# Designing a minibinder against phosphonate C-P lyase from Vibrionaceae

Target sequence: MSAPAFSRQDRQRWMKTLALASGEQLQQLWTQFPDKPDFSYLRPTESGLVQVRGRLGNTGDRFNIGDMTVTRASVVLESGLNGFAYIQGRDKTHADIAAVVDALMQSERAAATDDQILQPLVATQQAKRAAATAETLKTKVDFFTLVRGEDD

Starting binder: QETWGELVEIAADYSEEELEEIFAEAEAEGRRRVAVPVDLDDDDDDYLFAIVYEGGEYFWMAIKISELRR

Modelled complex:
Amino acid sequence: MSAPAFSRQDRQRWMKTLALASGEQLQQLWTQFPDKPDFSYLRPTESGLVQVRGRLGNTGDRFNIGDMTVTRASVVLESGLNGFAYIQGRDKTHADIAAVVDALMQSERAAATDDQILQPLVATQQAKRAAATAETLKTKVDFFTLVRGEDD
Amino acid sequence: QETWGELVEIAADYSEEELEEIFAEAEAEGRRRVAVPVDLDDDDDDYLFAIVYEGGEYFWMAIKISELRR
Repeated sequence: MSAPAFSRQDRQRWMKTLALASGEQLQQLWTQFPDKPDFSYLRPTESGLVQVRGRLGNTGDRFNIGDMTVTRASVVLESGLNGFAYIQGRDKTHADIAAVVDALMQSERAAATDDQILQPLVATQQAKRAAATAETLKTKVDFFTLVRGEDD
Repeated sequence: QETWGELVEIAADYSEEELEEIFAEAEAEGRRRVAVPVDLDDDDDDYLFAIVYEGGEYFWMAIKISELRR
């Protein structure tokens, strides 16, 4: 029996990358992507509210943290592969592209899709994290002084 | 889409029973979508991964933490 070409953690990683991408950059990369697959919607792409429930620290009890606007896309490629995306906000184009890319990453086109779509996004996001880390190190003394005010 | 058992394995902050309770409550309340954040990536303080329950099905999404505070 062949194992999947990707792990569950691999898919979670590219779904994160797609969700956190700027819609502008994703759309630019997608525009340049060759041989875009035909696809159909499994459900109409829709924006709406999701209720976020979680657990606060030491209580162990759960409650409604808040509501958040999301956009869900769910597609099937002509090949039969399913893709989906849940994106914060109302950008339906972002959600649609993310869902199609999710399906492509599960296909034999994964290497090309990773090279042309995912890795440029990863590079942008890594640069943002590196800049944020450098800023944190610049204020390291301030961080220890201000730890009482951190809420996260 | 992911099966319930696979999703529970990665929800390190919650027991399987707790997650089942949360989603059963949401369904009983008639809620269309409910998301439960889980912590899957210690190297990125800026997001949470969440399990989304919608229409009897389970999905994944990433939640940018700054959006929750706004």

All structures and binding changes here come from a computational model's assessment of predicted interfaces, not from measurement.

## The first helix and the sheet

Round 1 changes the binder's glutamate 6 to alanine and glutamate 54 to valine, which is predicted to be very harmful to binding. In the starting design, Glu6 lies against target Arg8, while Glu54, on the second strand, forms a salt bridge with target Arg72 and a hydrogen bond with Tyr86. Valine can make neither bond. The variant has no reliable binding pose, and the start remains the current lead.

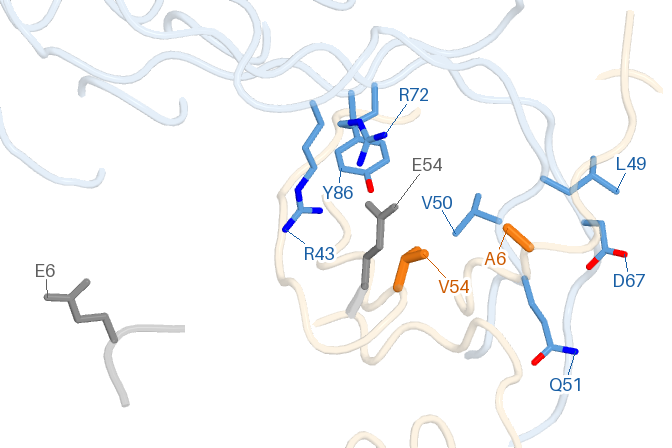
Glutamate 54 to valine and glutamate 6 to alanine, overlaid on the lead's pose near target Arg72 and Tyr86, with old side chains gray, new ones orange and target residues blue. In every panel, a dashed line is a polar contact in that particular model; the discussion ignores those that don't recur across predictions.

In round 2, the variant with proline 37 to aspartate and tyrosine 47 to glutamine behaves in the model as a compromised binder. Asp37 trades proline's contact with target Val52 for a backbone hydrogen bond to Arg53. Gln47 still reaches target Leu20 but lets go of Lys16. Lost nonpolar contact may outweigh the new bond.

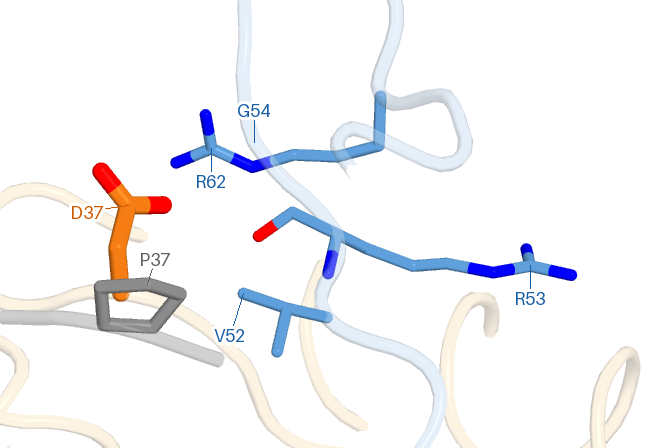
Proline 37 to aspartate, beside target Val52 and Arg53.

The round 3 mutant, with arginine 32 to tyrosine, isoleucine 63 to phenylalanine and leucine 68 to histidine, should bind far less avidly than the current lead. It cannot be placed reliably on the target. Tyrosine cannot replace Arg32's salt bridge to target Glu46, and rings may fit poorly where Ile63 and Leu68 meet target Met68 and Val52, respectively.

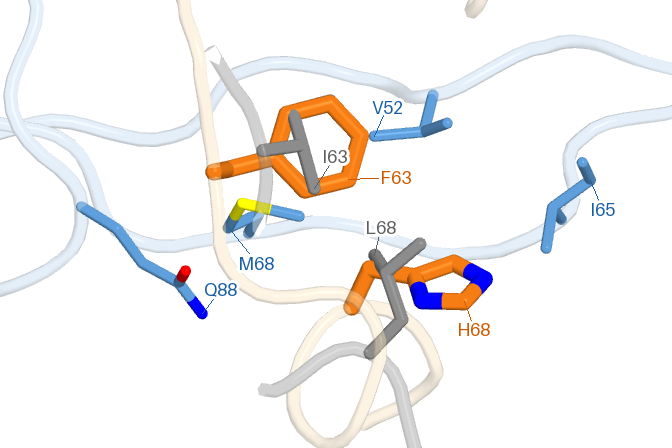
Isoleucine 63 to phenylalanine and leucine 68 to histidine, near target Val52 and Met68.

Once round 4 introduces glutamate 25 to glutamine and isoleucine 63 to leucine, predicted binding is neither tighter nor weaker. Leu63 keeps the contact with target Met68. Gln25 gives up a salt bridge to target Arg62, which may be dispensable because binder Glu21 also pairs with that arginine. Neither substitution is kept.

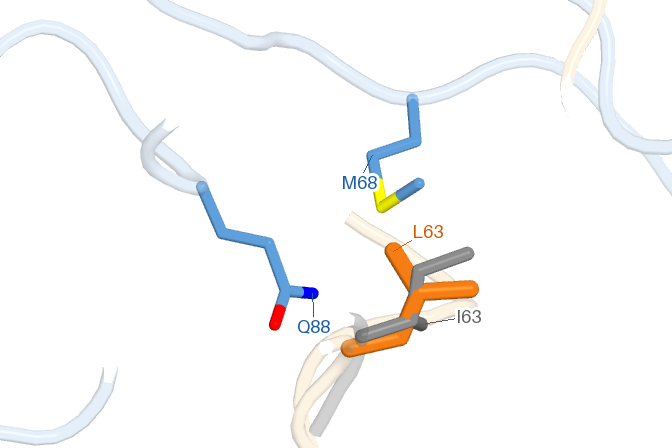
Isoleucine 63 to leucine, beside target Met68 and Gln88.

Round 5 sets proline 37 to asparagine and tyrosine 47 to lysine against the current lead: the variant is predicted to bind much more weakly. No dependable pose emerges. As in round 2, polar residues replace the contacts with target Val52 and Leu20, and Lys47 could also repel target Lys16.

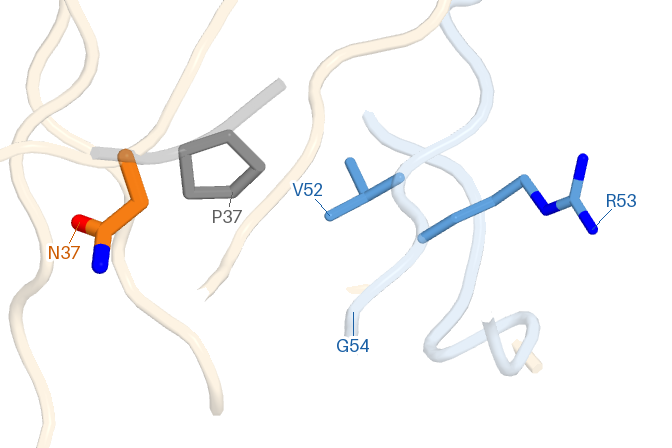
Proline 37 to asparagine, near target Val52, Arg53 and Gly54.

## The second helix and the paired strand

For round 6, with glutamate 25 to aspartate, alanine 35 to phenylalanine and alanine 62 to methionine, the computed verdict is a severely impaired binder. In the lead, Ala35 pairs its backbone with target Gln51 and Arg53, joining the two proteins strand to strand, and Ala62 sits against target Lys16. Larger side chains might crowd either site, but the variant's pose is too uncertain to tell.

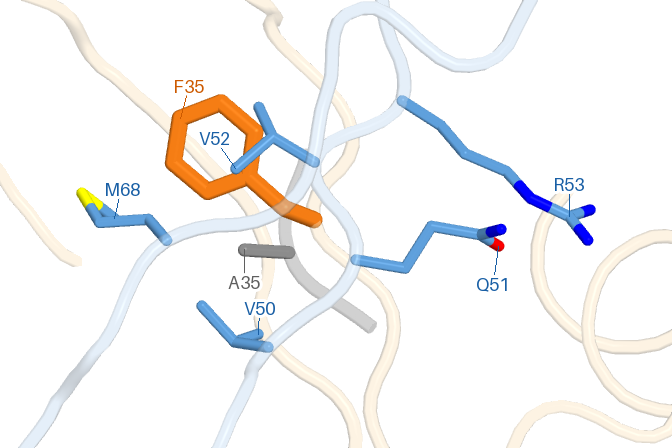
Alanine 35 to phenylalanine, overlaid on the lead's pose along target Val50 to Arg53.

Round 7 combines glutamate 6 to aspartate, glutamate 25 to isoleucine and phenylalanine 49 to glutamine, and is predicted to harm binding. The shorter Asp6 loses its hold on target Arg8, Gln49 leaves target Gln12, and Ile25 only grazes target Arg53. The binder shifts, and its salt bridges to target Arg62 and from Arg33 to target Glu46 break.

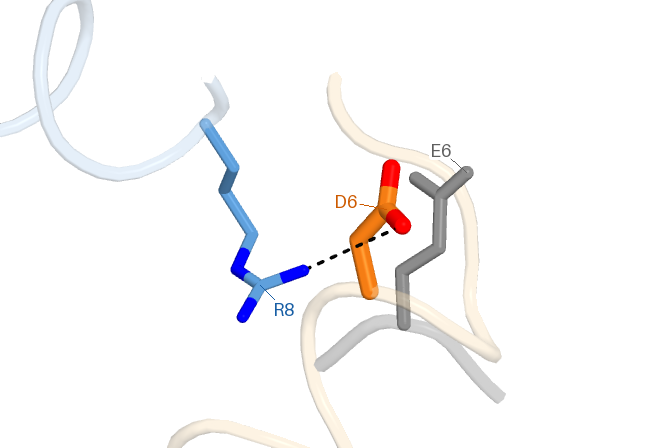
Glutamate 6 to aspartate, near target Arg8.

The round 8 variant, with glutamate 18 to tryptophan, glutamate 29 to tyrosine and alanine 35 to valine, is modelled as a badly compromised binder. It finds no convincing pose. The two glutamates on the second helix had paired with target Arg55 and Arg53, so it sheds complementary charge while also adding bulk to the paired strand.

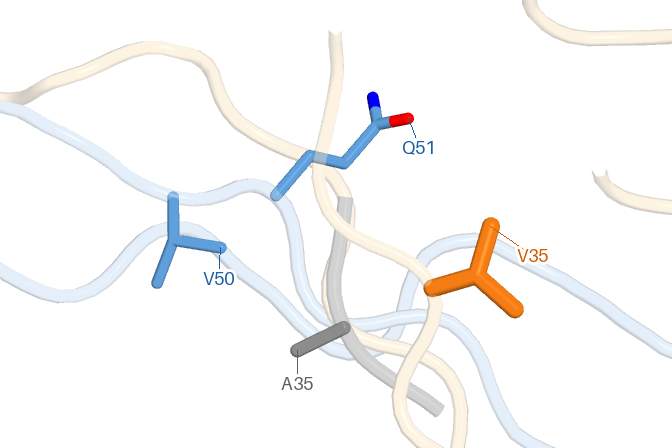
Alanine 35 to valine, overlaid on the lead's pose near target Val50 and Gln51.

With arginine 33 to glutamate and phenylalanine 59 to histidine, the round 9 mutant should bind far less avidly than the current lead. Its placement is unresolved. Arg33 had bridged to target Glu46, rested on Val50 and paired its backbone with Gln51; a glutamate here would face like charge at Glu46. Phe59 had lain against target Phe84 and Tyr86.

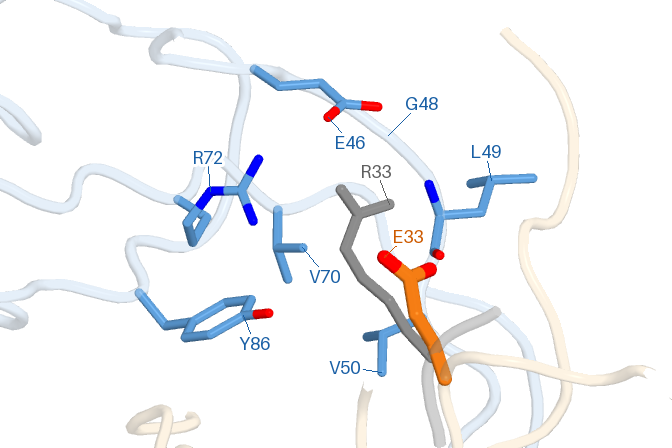
Arginine 33 to glutamate, overlaid on the lead's pose near target Glu46, Val50 and Arg72.

Once round 10 brings in arginine 33 to tyrosine, alanine 62 to lysine and glutamate 67 to phenylalanine, the binder is expected to become much weaker. Again there is no trustworthy pose. Position 33 cannot bridge to target Glu46, Lys62 would put positive charge beside target Lys16, and a ring replaces the glutamate touching target Gln88.

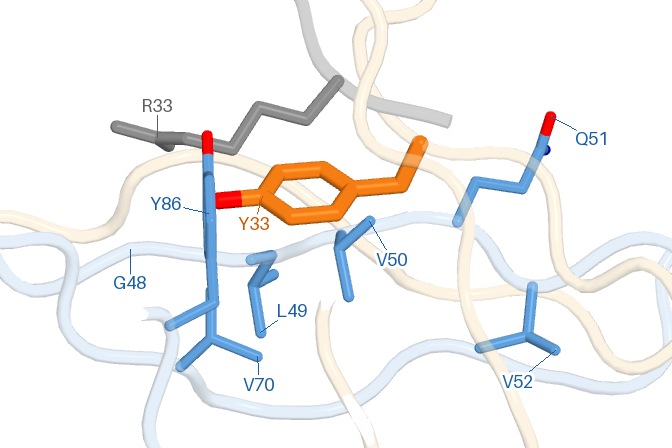
Arginine 33 to tyrosine, overlaid on the lead's pose near target Val50, Gln51 and Tyr86.

## Around target Arg8, Gln51 and Tyr86

Round 11 compares isoleucine 10 to leucine, arginine 31 to alanine and phenylalanine 59 to histidine with the current lead: they are predicted to bind about equally. Leu10 still touches target Arg8, Ala31 still touches target Gln51, and His59 preserves the ring contacts with target Phe84 and Tyr86. The lead stays, but this tolerance of histidine points to Glu33 as the likelier problem in round 9.

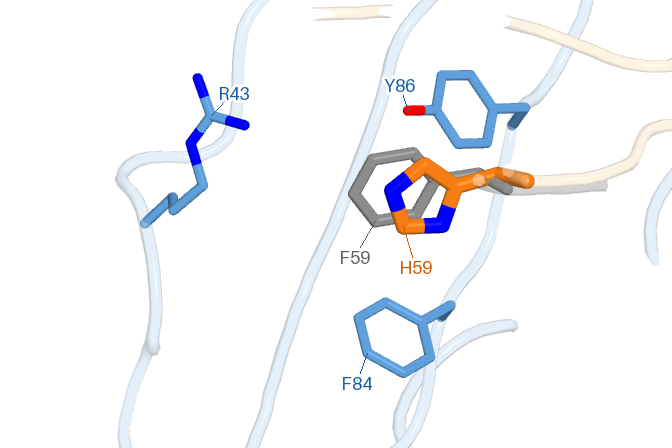
Phenylalanine 59 to histidine, beside target Phe84 and Tyr86.

For round 12, with isoleucine 10 to aspartate, phenylalanine 59 to histidine and leucine 68 to isoleucine, the computed verdict is an improved binder. Where isoleucine merely leaned on target Arg8, Asp10 forms a salt bridge with it and a hydrogen bond with Gln12. Ile68 keeps target Val52 and adds Gly66, while His59 holds its aromatic neighbors. Charge pairing at position 10 is a plausible source of the gain, though it is not tested alone. This variant becomes the current lead.

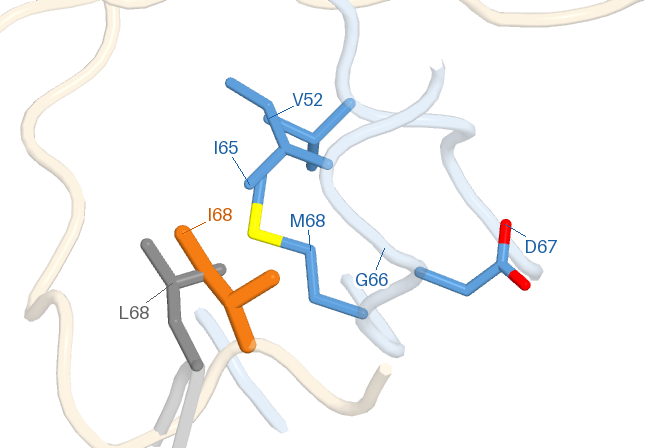
Leucine 68 to isoleucine, near target Val52 and Gly66.

Round 13 changes glycine 5 to alanine and arginine 31 to valine, and is predicted to benefit binding. Val31 stays against target Gln51, giving up a hydrogen bond but removing a positive charge close to target Arg53. Round 11 removed that charge without a net gain, so this is probably not the whole explanation. Ala5 makes no lasting target contact, though alanine generally steadies a helix better than glycine. Both substitutions pass into the lead.

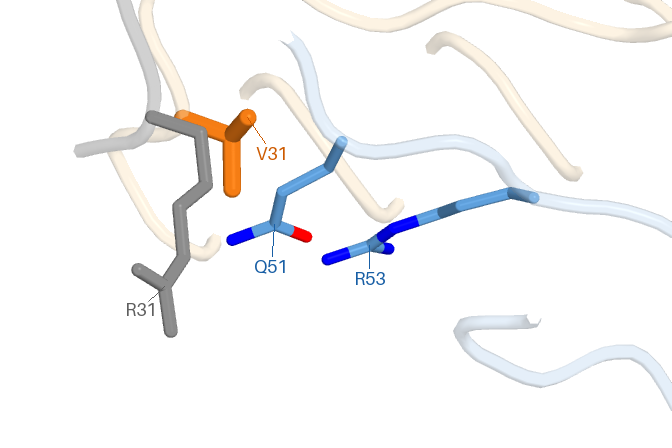
Arginine 31 to valine, beside target Gln51 and Arg53.

## The paired strand and the surrounding loops

In round 14, the variant with arginine 32 to tyrosine and alanine 35 to glutamine behaves in the model as a severely compromised binder. It has no credible pose. As in round 3, Tyr32 forfeits the salt bridge to target Glu46, and glutamine enlarges the residue paired with target Gln51 and Arg53.

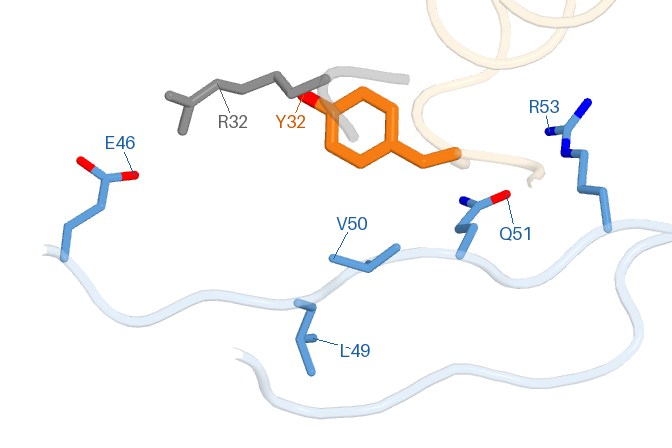
Arginine 32 to tyrosine, overlaid on the lead's pose near target Glu46 and Gln51.

The round 15 mutant, with aspartate 13 to isoleucine, aspartate 45 to proline and phenylalanine 49 to tryptophan, should bind about as well as the current lead. Ile13 reaches target Phe144 and Arg148, Pro45 meets target Thr136, and Trp49 retains target Gln12 and Lys16. Losses elsewhere, including the salt bridge from Glu6 to target Arg8, may cancel these additions. The lead is unchanged.

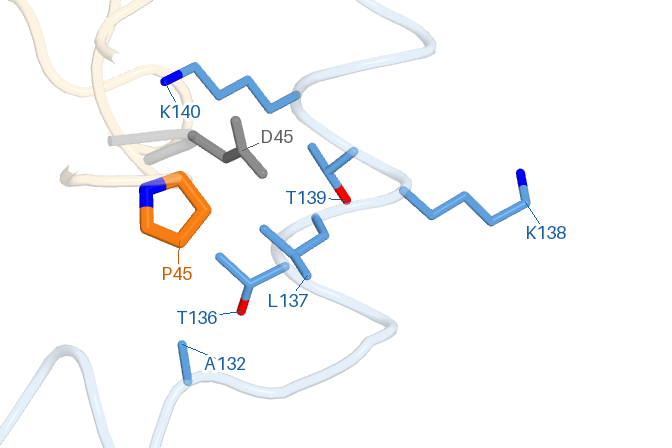
Aspartate 45 to proline, near target Thr136, Thr139 and Lys140.

Once round 16 introduces alanine 35 to glutamine and aspartate 43 to tryptophan, predicted binding becomes far weaker. Gln35 reaches the backbone of target Arg53 with its side chain, but its own backbone pairing is gone. Trp43 gains a backbone hydrogen bond to target Lys140. The pose shifts, breaking the bridges from Glu29 to target Arg53 and Arg33 to target Glu46. Together with rounds 6, 8 and 14, this suggests that position 35 has little spare room.

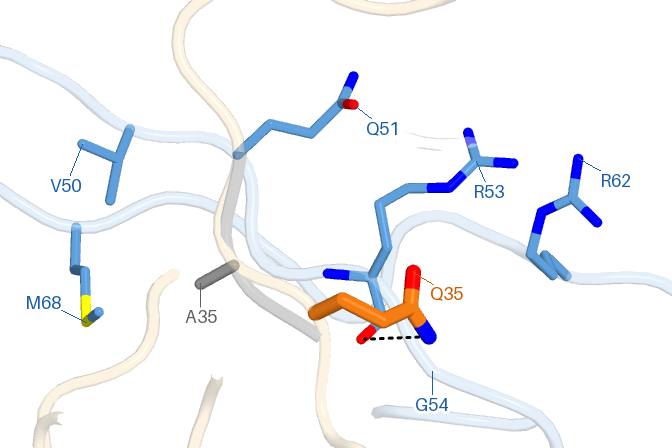
Alanine 35 to glutamine, beside target Gln51 and Arg53.

Round 17 weighs valine 31 to glutamate, leucine 40 to phenylalanine and methionine 61 to lysine against the current lead: the variant is expected to bind much more weakly. Glu31 adds a hydrogen bond to target Gln51, and Phe40 loses a marginal contact with target Gln12. Met61 had nestled among target Met68, Val70, Tyr86 and Gln88, whereas Lys61 retains only Tyr86. A charge in this largely nonpolar patch is the likeliest cost.

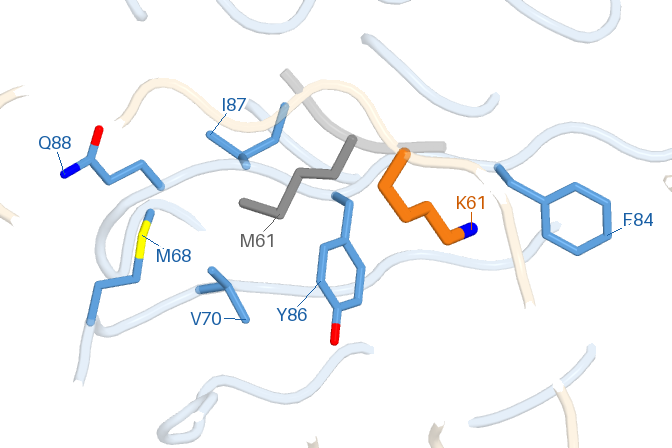
Methionine 61 to lysine, near target Met68, Val70, Tyr86 and Gln88.

For round 18, with alanine 26 to valine, aspartate 39 to alanine and isoleucine 65 to leucine, the computed verdict is an impaired binder. Val26 sits more firmly against target Arg53, but Ala39 loses faint contacts with target Lys140 and Phe144, and Leu65 leaves target Phe143. Binder Tyr47, Phe49 and Lys64 also lose contacts along the target helix bearing Gln12, Lys16 and Leu20, so the cost may be widely spread.

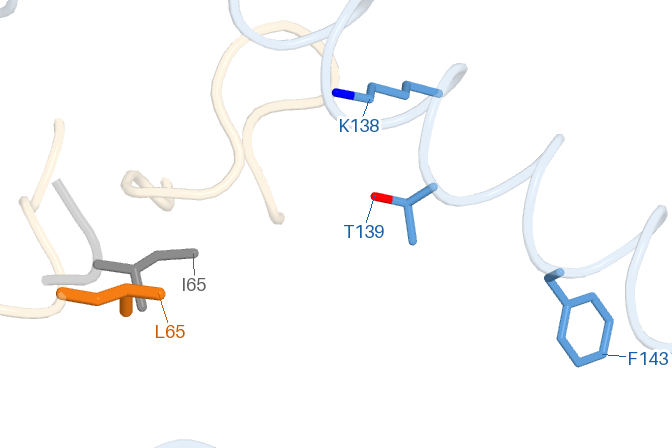
Isoleucine 65 to leucine, near target Phe143.

Round 19 changes aspartate 41 to glutamate and glutamate 67 to aspartate, which is predicted to be inconsequential for binding. Position 41 has no persistent target contact in either form, and the shorter Asp67 only brushes target Gln88, on which glutamate had rested. Both substitutions conserve charge, and neither is kept.

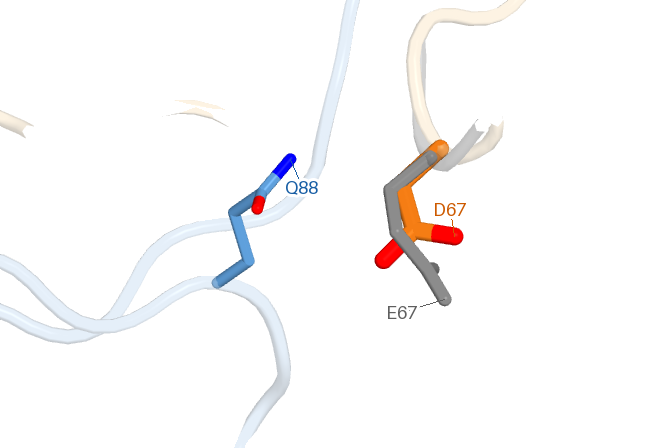
Glutamate 67 to aspartate, near target Gln88.

## The whole interface

The best design is the round 13 lead, predicted to bind far better than the start, with a confidently modelled interface. It carries glycine 5 to alanine, isoleucine 10 to aspartate, arginine 31 to valine, phenylalanine 59 to histidine and leucine 68 to isoleucine.

Final binder: QETWAELVEDAADYSEEELEEIFAEAEAEGVRRVAVPVDLDDDDDDYLFAIVYEGGEYHWMAIKISEIRR

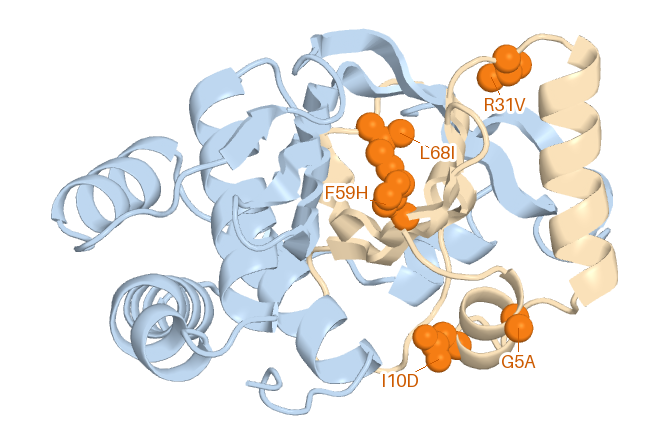
The final complex, with the target pale blue, the binder pale orange and side chains that differ from the start as orange spheres.

The predictions favor a binder that pairs a strand with target Gln51 and Arg53, keeping alanine at position 35 and arginines at 32 and 33 to meet target Glu46. They also favor acidic side chains facing the target's arginines: binder positions 6, 9 and 10 for Arg8, 18 for Arg55, 21 for Arg62, 29 for Arg53 and 54 for Arg72.

Among the nonpolar contacts, the favored choices are Met61 against target Met68, Val70 and Tyr86, Pro37 against target Val52, and aliphatic residues at 31, 63, 65 and 68. Rings suit binder positions 47 and 49, along the target's Lys16 helix, and 59, against target Phe84 and Tyr86.

Because substitutions always come in combination, individual assignments remain inferences. With that limit, the predictions argue against enlarging Ala35 or Ala62, removing the charge at 32 or 33, placing lysine at 61, or replacing Pro37 and Tyr47 with flexible polar residues.